Scientist: The target is a HAD domain-containing protein from Collimonas: MILFLDFDGVLHPDAVFLIGGHPILARGGQTFMWAQPLIDLLVPFPEISIVLSTPWVRHLGFPRAKAALPERLRTRVIGSTWHSVMGPNSRSMNSDNEDWYDKVTRYEHIARFITHADLYGEDWIVIDHSEDGWPKEQRYRLVKTDRKKGLSCPELFEGLKTRLAEIYLGHADPNIGGKARVLLQLEANIEV

The starting minibinder is: MTLKQLKERRDIVESIADDLYAYIKKYMHSMSKKEFDENVSVLRGYYKIYNRLEAQYNAKAAQ

Predicted complex (target, then binder):
Amino acid sequence: MILFLDFDGVLHPDAVFLIGGHPILARGGQTFMWAQPLIDLLVPFPEISIVLSTPWVRHLGFPRAKAALPERLRTRVIGSTWHSVMGPNSRSMNSDNEDWYDKVTRYEHIARFITHADLYGEDWIVIDHSEDGWPKEQRYRLVKTDRKKGLSCPELFEGLKTRLAEIYLGHADPNIGGKARVLLQLEANIEV
Amino acid sequence: MTLKQLKERRDIVESIADDLYAYIKKYMHSMSKKEFDENVSVLRGYYKIYNRLEAQYNAKAAQ
């Protein structure tokens, strides 16, 4: 399973400027202050891979955007929705600089990655504060955050847990019930 | 203030702040460093006002 992961408004508050690779969080807070809940949630699921869908990849490049993450998330990262090699490339010449990425929506970044990586049969979800460009029939894959609260929002986090449980129960695998039960047990223990 | 009045003021301040954020994002590479720092300072001010209004709203809603 693939998790497409945004940063700004997900792992920390939105309204972010990247200056020389340094984030300025205009709303306040600390970079990645909401990463720990996601780290904890993913512990039972070592098979979940992350693809970066954050604009940080466009501004810093994939290696620097990946390196910015806490280690427990960084080690899951297998790619991003932008690389210098994914664009139509006279990039080594740098003559025109309207990258296709800058012209399309967040959903279109993700859809292109799925097409190019041949992931039509792979299950995937997205965590993002924006629903720009999302078709109605695909919207169920989006875990949309409030850009001020990100993954600190309890209702959103419960929705993410439920989504993961549904995906693993839907495979009809004898071992999937164990993972779904672990998620439901964690949820019950938190509520009690 | 009522919960409705707090929410309305909070939402207006957020709209102003978000418009300023979008403006800075669009033009930050054509601003001087001084202009950028001044605009970000104003933006941070609006978000501080927003955060205070949201805290007041949440405190009153918990009553």

Colleague: All the structures and binding effects here are computed, not measured.

Scientist: What do the binder edits R44→W and Y50→R do in the first round?

Colleague: R44 rests on target A26, and Y50 on target K148. The variant ranks far worse, with no reliable binding pose. Tryptophan may be too bulky, or arginine may repel K148.

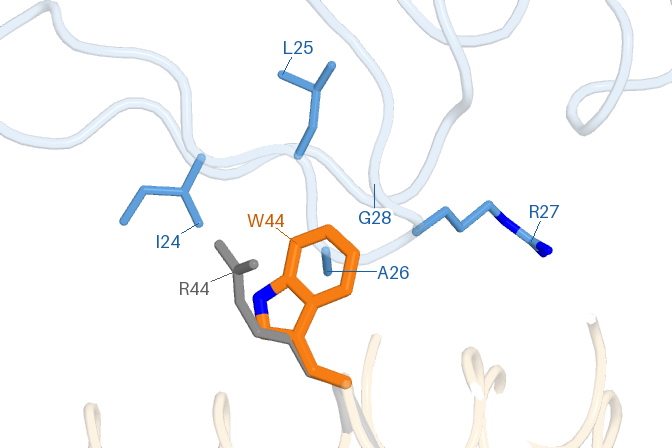
R44→W overlaid on the starting pose near target L25, A26 and R27, with the old side chain gray, the new one orange and target residues blue. Each close-up shows one of several predicted models, with close polar atoms joined by dashes; the description keeps to bonds found in a majority of the models.

Scientist: And Y47→W with E54→K?

Colleague: Y47 lies against target A15, A26 and R27, while E54 has no stable partner. The pair is predicted to be strongly deleterious, and the pose is uncertain. The larger ring may fit poorly, or the lysine may disfavor a positively charged site.

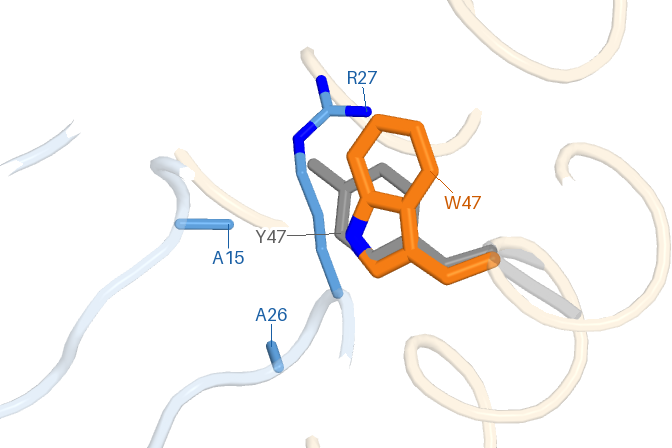
Y47→W overlaid on the starting pose near target A15, A26 and R27.

Scientist: What about M28→Q and Y50→D?

Colleague: M28 touches target F17, and Y50 touches target K148. This scores below the starting design, with no dependable pose to explain why.

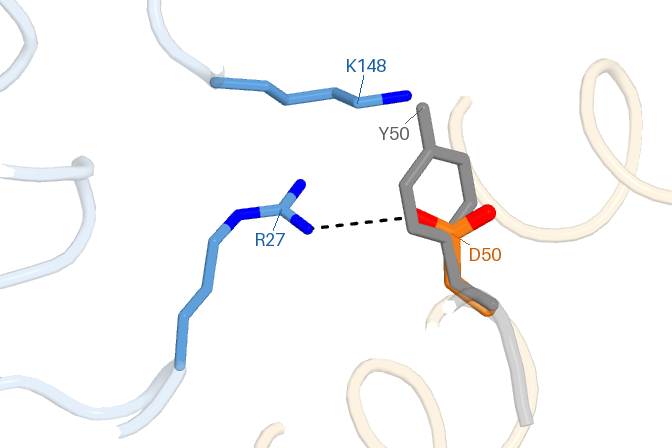
Y50→D with target R27 and K148.

Scientist: Suppose Y50→D comes with V40→L, where the valine touches target F17?

Colleague: That is expected to enhance affinity, and it becomes the incumbent. L40 reaches both F17 and A26 on the target, and D50 forms a salt bridge with K148. Binder R44 gains a hydrogen bond to the target L25 backbone, though binder E14 and D18 lose salt bridges. Fuller packing and the new charge pair may both help. Since D50 is tolerated here, suspicion for the previous round falls on M28→Q.

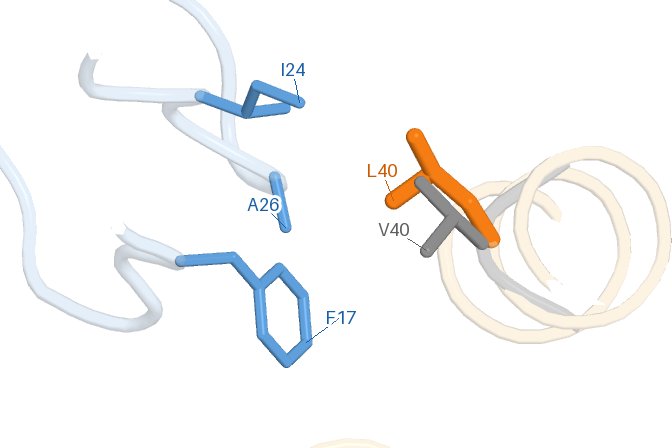
V40→L with target F17, I24 and A26.

Scientist: How do F36→L and R44→W fare on that design?

Colleague: F36 covers target F17, I19 and I24, and R44 hydrogen-bonds to the target backbone at L25 and A26. The variant scores far below the incumbent and has no trustworthy pose. Leucine may cover less of the hydrophobic patch, and tryptophan cannot mimic arginine's multiple hydrogen-bond donors.

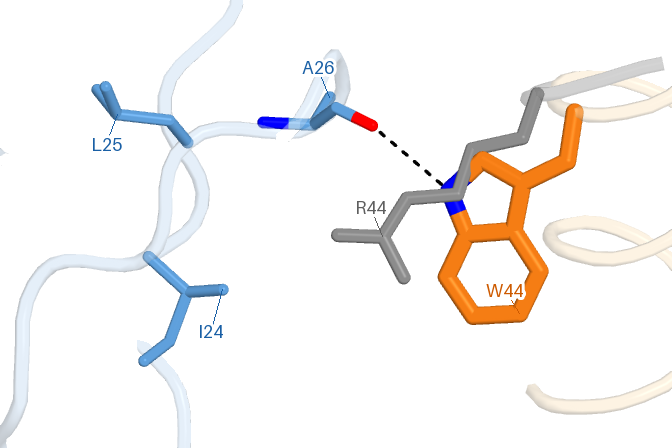
R44→W with target I24, L25 and A26.

Scientist: What about K25→Q and K48→Q?

Colleague: K25 only grazes target F17 and H59, and K48 has no lasting contact. These are predicted to be beneficial, and both carry forward. Q25 hydrogen-bonds to the target V16 backbone and sits against F17, while Q48 stays free. That bond may help, as may shedding two positive charges.

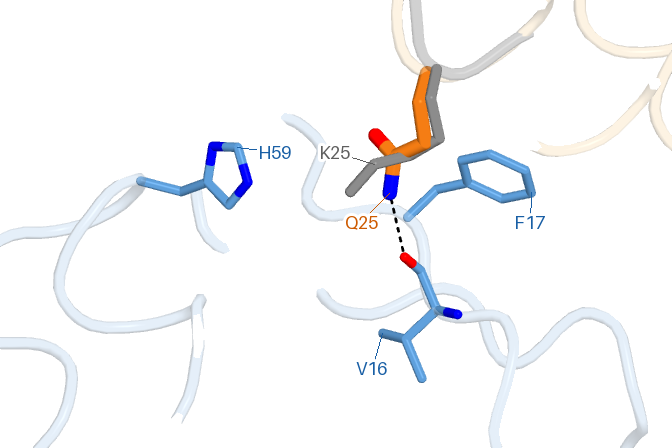
K25→Q with target V16, F17 and H59.

Scientist: And F36→Y with R44→A?

Colleague: F36 still covers the hydrophobic patch, and R44 still holds the target backbone. The pair is expected to reduce affinity sharply, and no convincing pose emerges. Alanine has no side-chain donors, and tyrosine may push a hydroxyl into nonpolar surroundings.

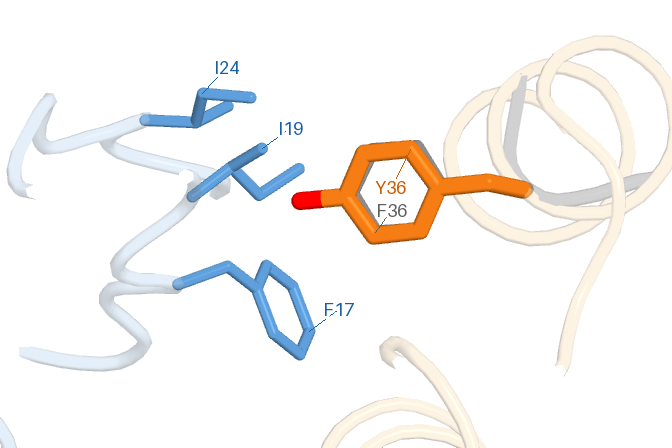
F36→Y overlaid on the incumbent's pose near target F17, I19 and I24.

Scientist: What happens with I24→M and Y47→A?

Colleague: Binder I24 touches target F17, and Y47 spans target A15, A26 and R27. This ranks far worse. M24 keeps its contact, but A47 reaches only R27, so losing the ring's broad surface is the likelier cause.

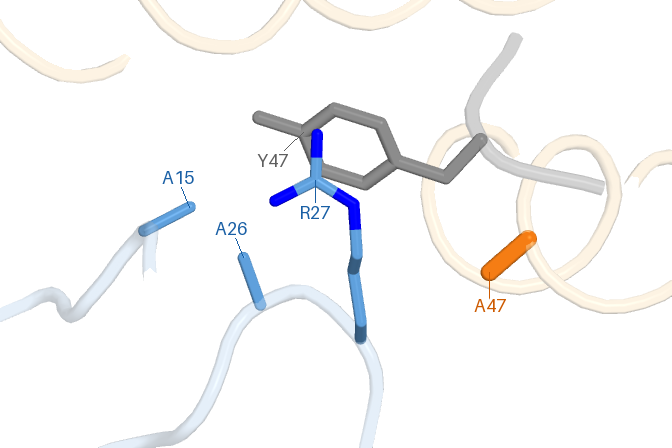
Y47→A with target A15, A26 and R27.

Scientist: How about F36→Y with E54→Q?

Colleague: F36 sits on its usual patch, and E54 now forms a salt bridge with target K148, though it also lies near the like-charged target D146. The prediction is strongly deleterious, without a credible pose. Both tyrosine variants fare badly, which casts doubt on the hydroxyl, but the lost charge could matter too.

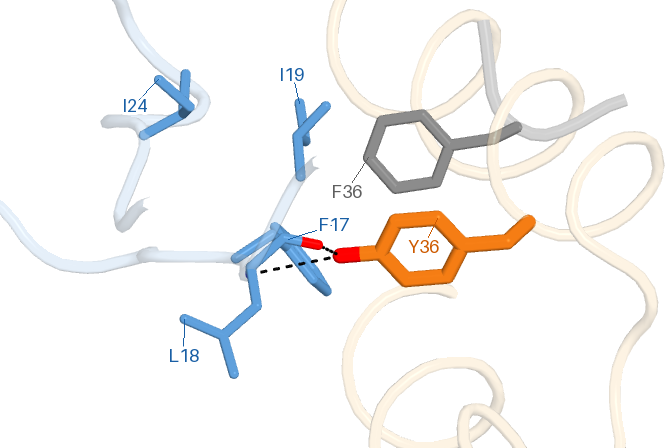
F36→Y with target F17, I19 and I24.

Scientist: And M28→Q with the reversion D50→Y?

Colleague: M28 lies against target F17 and I19, and D50 pairs with target K148. The result scores far below the incumbent. Q28 only brushes its neighbors, and Y50 offers K148 a hydrogen bond in place of a salt bridge. Binder Y21 and Q25 both lose the target V16 backbone. Salt bridges return at binder E14 and D18, but apparently do not compensate.

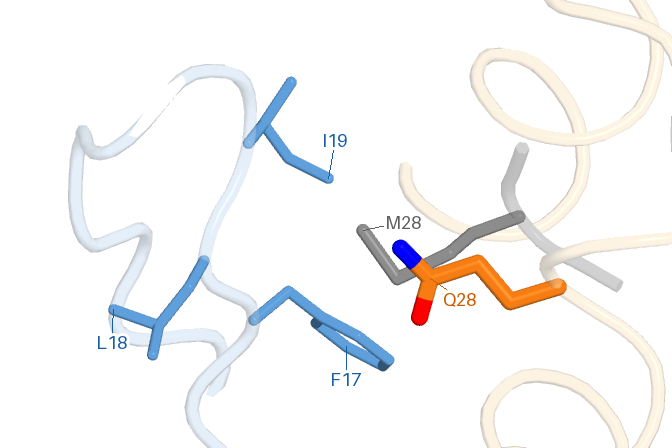
M28→Q with target F17, L18 and I19.

Scientist: What do R9→M and N58→D do?

Colleague: Neither original residue has a steady target contact. The variant ranks better and becomes the incumbent. The new residues make no steady contact either, so contacts don't explain the gain. Both edits make the binder more negative, which might suit target R27, R147 and K148.

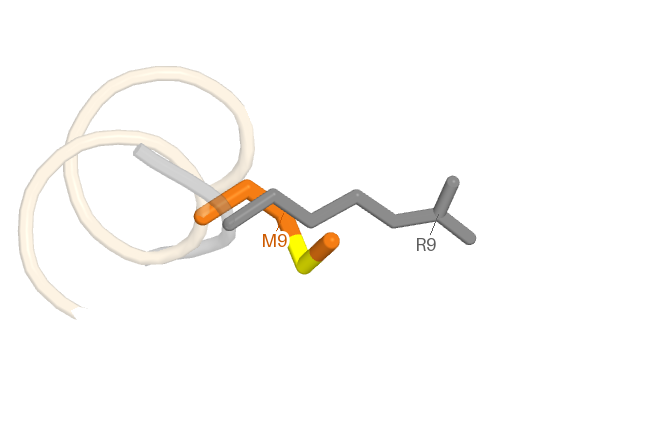
R9→M, with no target residue close enough to draw.

Scientist: What about M28→Q with Y47→H?

Colleague: M28 touches target F17 and I19, and Y47 covers target A15, A26 and R27. Affinity is expected to fall. Q28 keeps only I19, H47 keeps only R27, and binder Q25 loses its backbone bond. Both replacements are more polar and seem to cover less nonpolar surface.

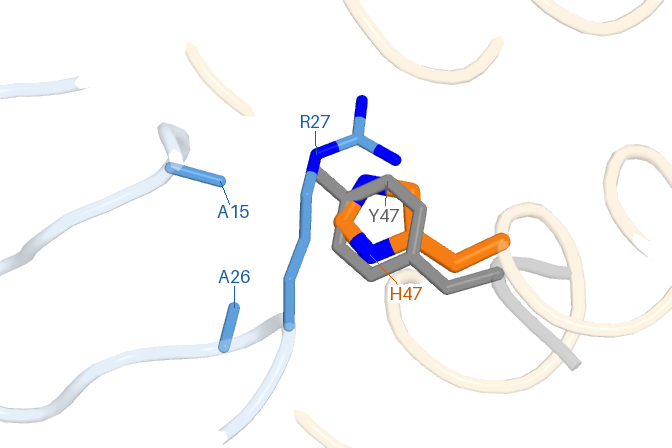
Y47→H with target A15, A26 and R27.

Scientist: And two lysines, R44→K and Y47→K?

Colleague: R44 bonds to the target backbone at L25 and A26, and Y47 rests alongside. This ranks far worse, and the pose is unresolved. K44 keeps the charge without arginine's bonding geometry, while K47 would put a positive charge near target R27. Either could be responsible.

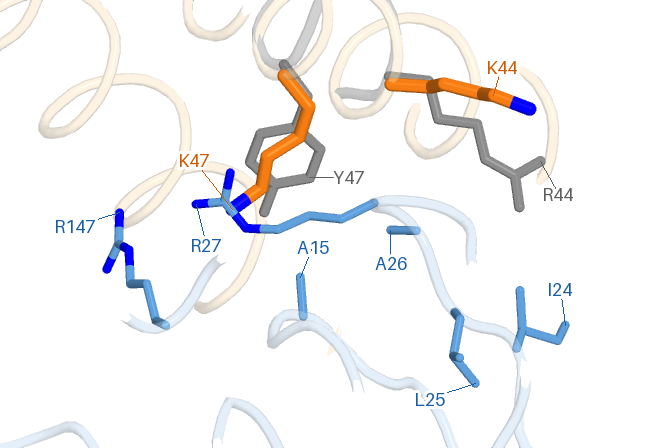
R44→K and Y47→K overlaid on the incumbent's pose near target A15, L25, A26 and R27.

Scientist: How do D18→E and Y47→W compare with the incumbent?

Colleague: D18 forms a salt bridge with target R147, and Y47 has its three usual neighbors. The pair is predicted to be strongly deleterious. E18 finds no stable partner. W47 keeps all three neighbors, but binder L40 and L43 leave target F17, and binder Y21 loses its backbone bond. The longer acid may miss R147, and the larger ring may shift the helices.

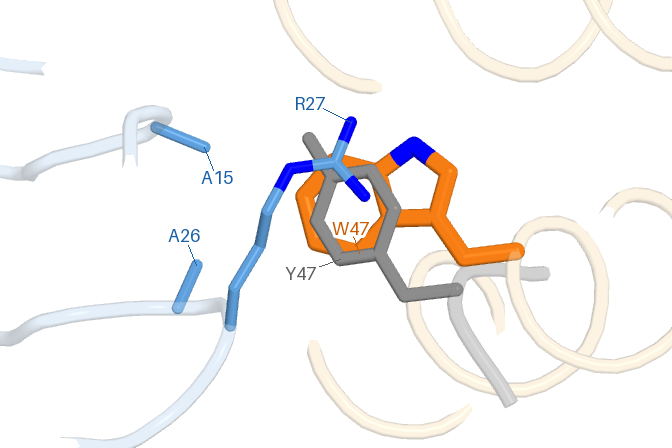
Y47→W with target A15, A26 and R27.

Scientist: And E14→D with Y21→F?

Colleague: E14 just skims target R147. Y21 contacts target A15 and F17 and hydrogen-bonds to the V16 backbone. These are predicted to be about neutral, so the incumbent stays. D14 has no steady contact, and F21 packs against A15, V16 and F17. Both Y21's backbone bond and binder Q25's disappear, suggesting that the ring matters more than these bonds.

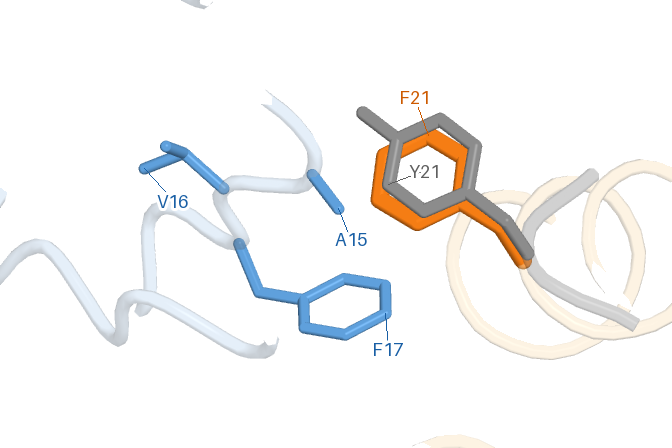
Y21→F with target A15, V16 and F17.

Scientist: What about I24→E and Y47→I?

Colleague: Binder I24 leans on target F17, and Y47 on target A15, A26 and R27. A large drop in affinity is expected. E24 still touches F17, I47 loses A15, and binder Q25 loses its backbone bond. A charge probably suits the aromatic surface poorly, and isoleucine lacks tyrosine's reach.

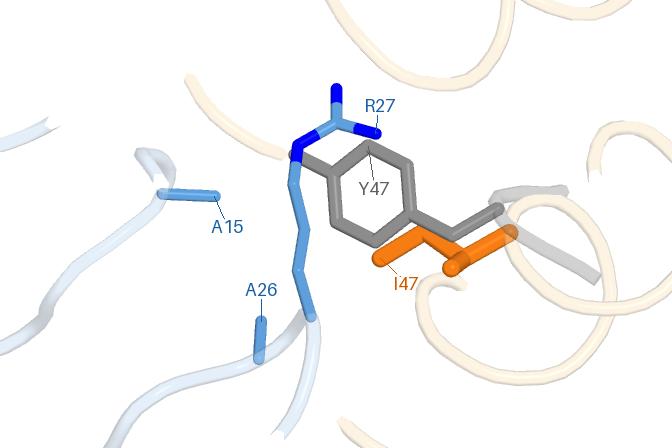
Y47→I with target A15, A26 and R27.

Scientist: And Y21→I with Y47→W?

Colleague: Both tyrosines touch target A15, with Y21 also on F17 and the V16 backbone, and Y47 on A26 and R27. The variant scores below the incumbent. Both replacements keep the packing partners, but I21 cannot make the hydrogen bond. Binder R44 loses its bond to target L25, and binder D50 its salt bridge, again hinting that tryptophan disturbs the surrounding fit.

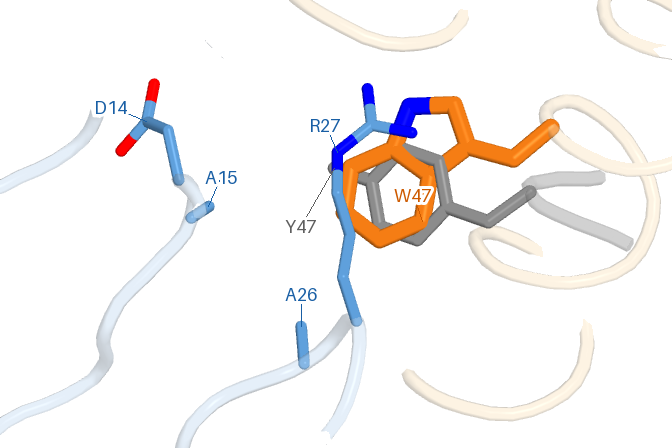
Y47→W with target A15, A26 and R27.

Scientist: So which design is best overall?

Colleague: The one carrying R9→M, K25→Q, V40→L, K48→Q, Y50→D and N58→D. It ranks far better than the start, with a confidently predicted interface: MTLKQLKEMRDIVESIADDLYAYIQKYMHSMSKKEFDENLSVLRGYYQIDNRLEAQYDAKAAQ

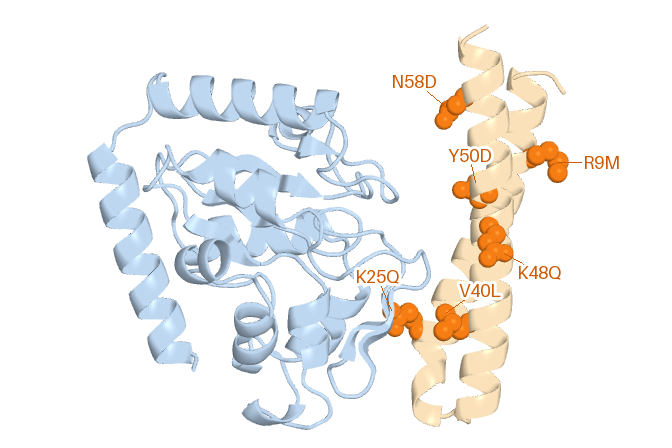
The final complex, with the target pale blue, the binder pale orange and side chains that differ from the start as orange spheres.

Scientist: What does this target want from a binder?

Colleague: The predictions favor a hydrophobic cradle around target F17, built from binder Y21, I24, M28, F36, L40 and L43, with M28 and F36 extending to target I19. Position 21 seems to accept tyrosine or phenylalanine. They also favor Y47 across target A15, A26 and R27, R44 bonding to the target backbone at L25 and A26, and, less decisively, Q25 at the V16 backbone. Acids suit the positive edge, with binder D18 facing target R147, and D50 and E54 facing K148.

The edits all come in pairs, so individual effects remain inferences. Still, the predictions argue against replacing F36, R44 or Y47, putting polar side chains at binder positions 24 or 28, or adding positive charge near target R27 and K148.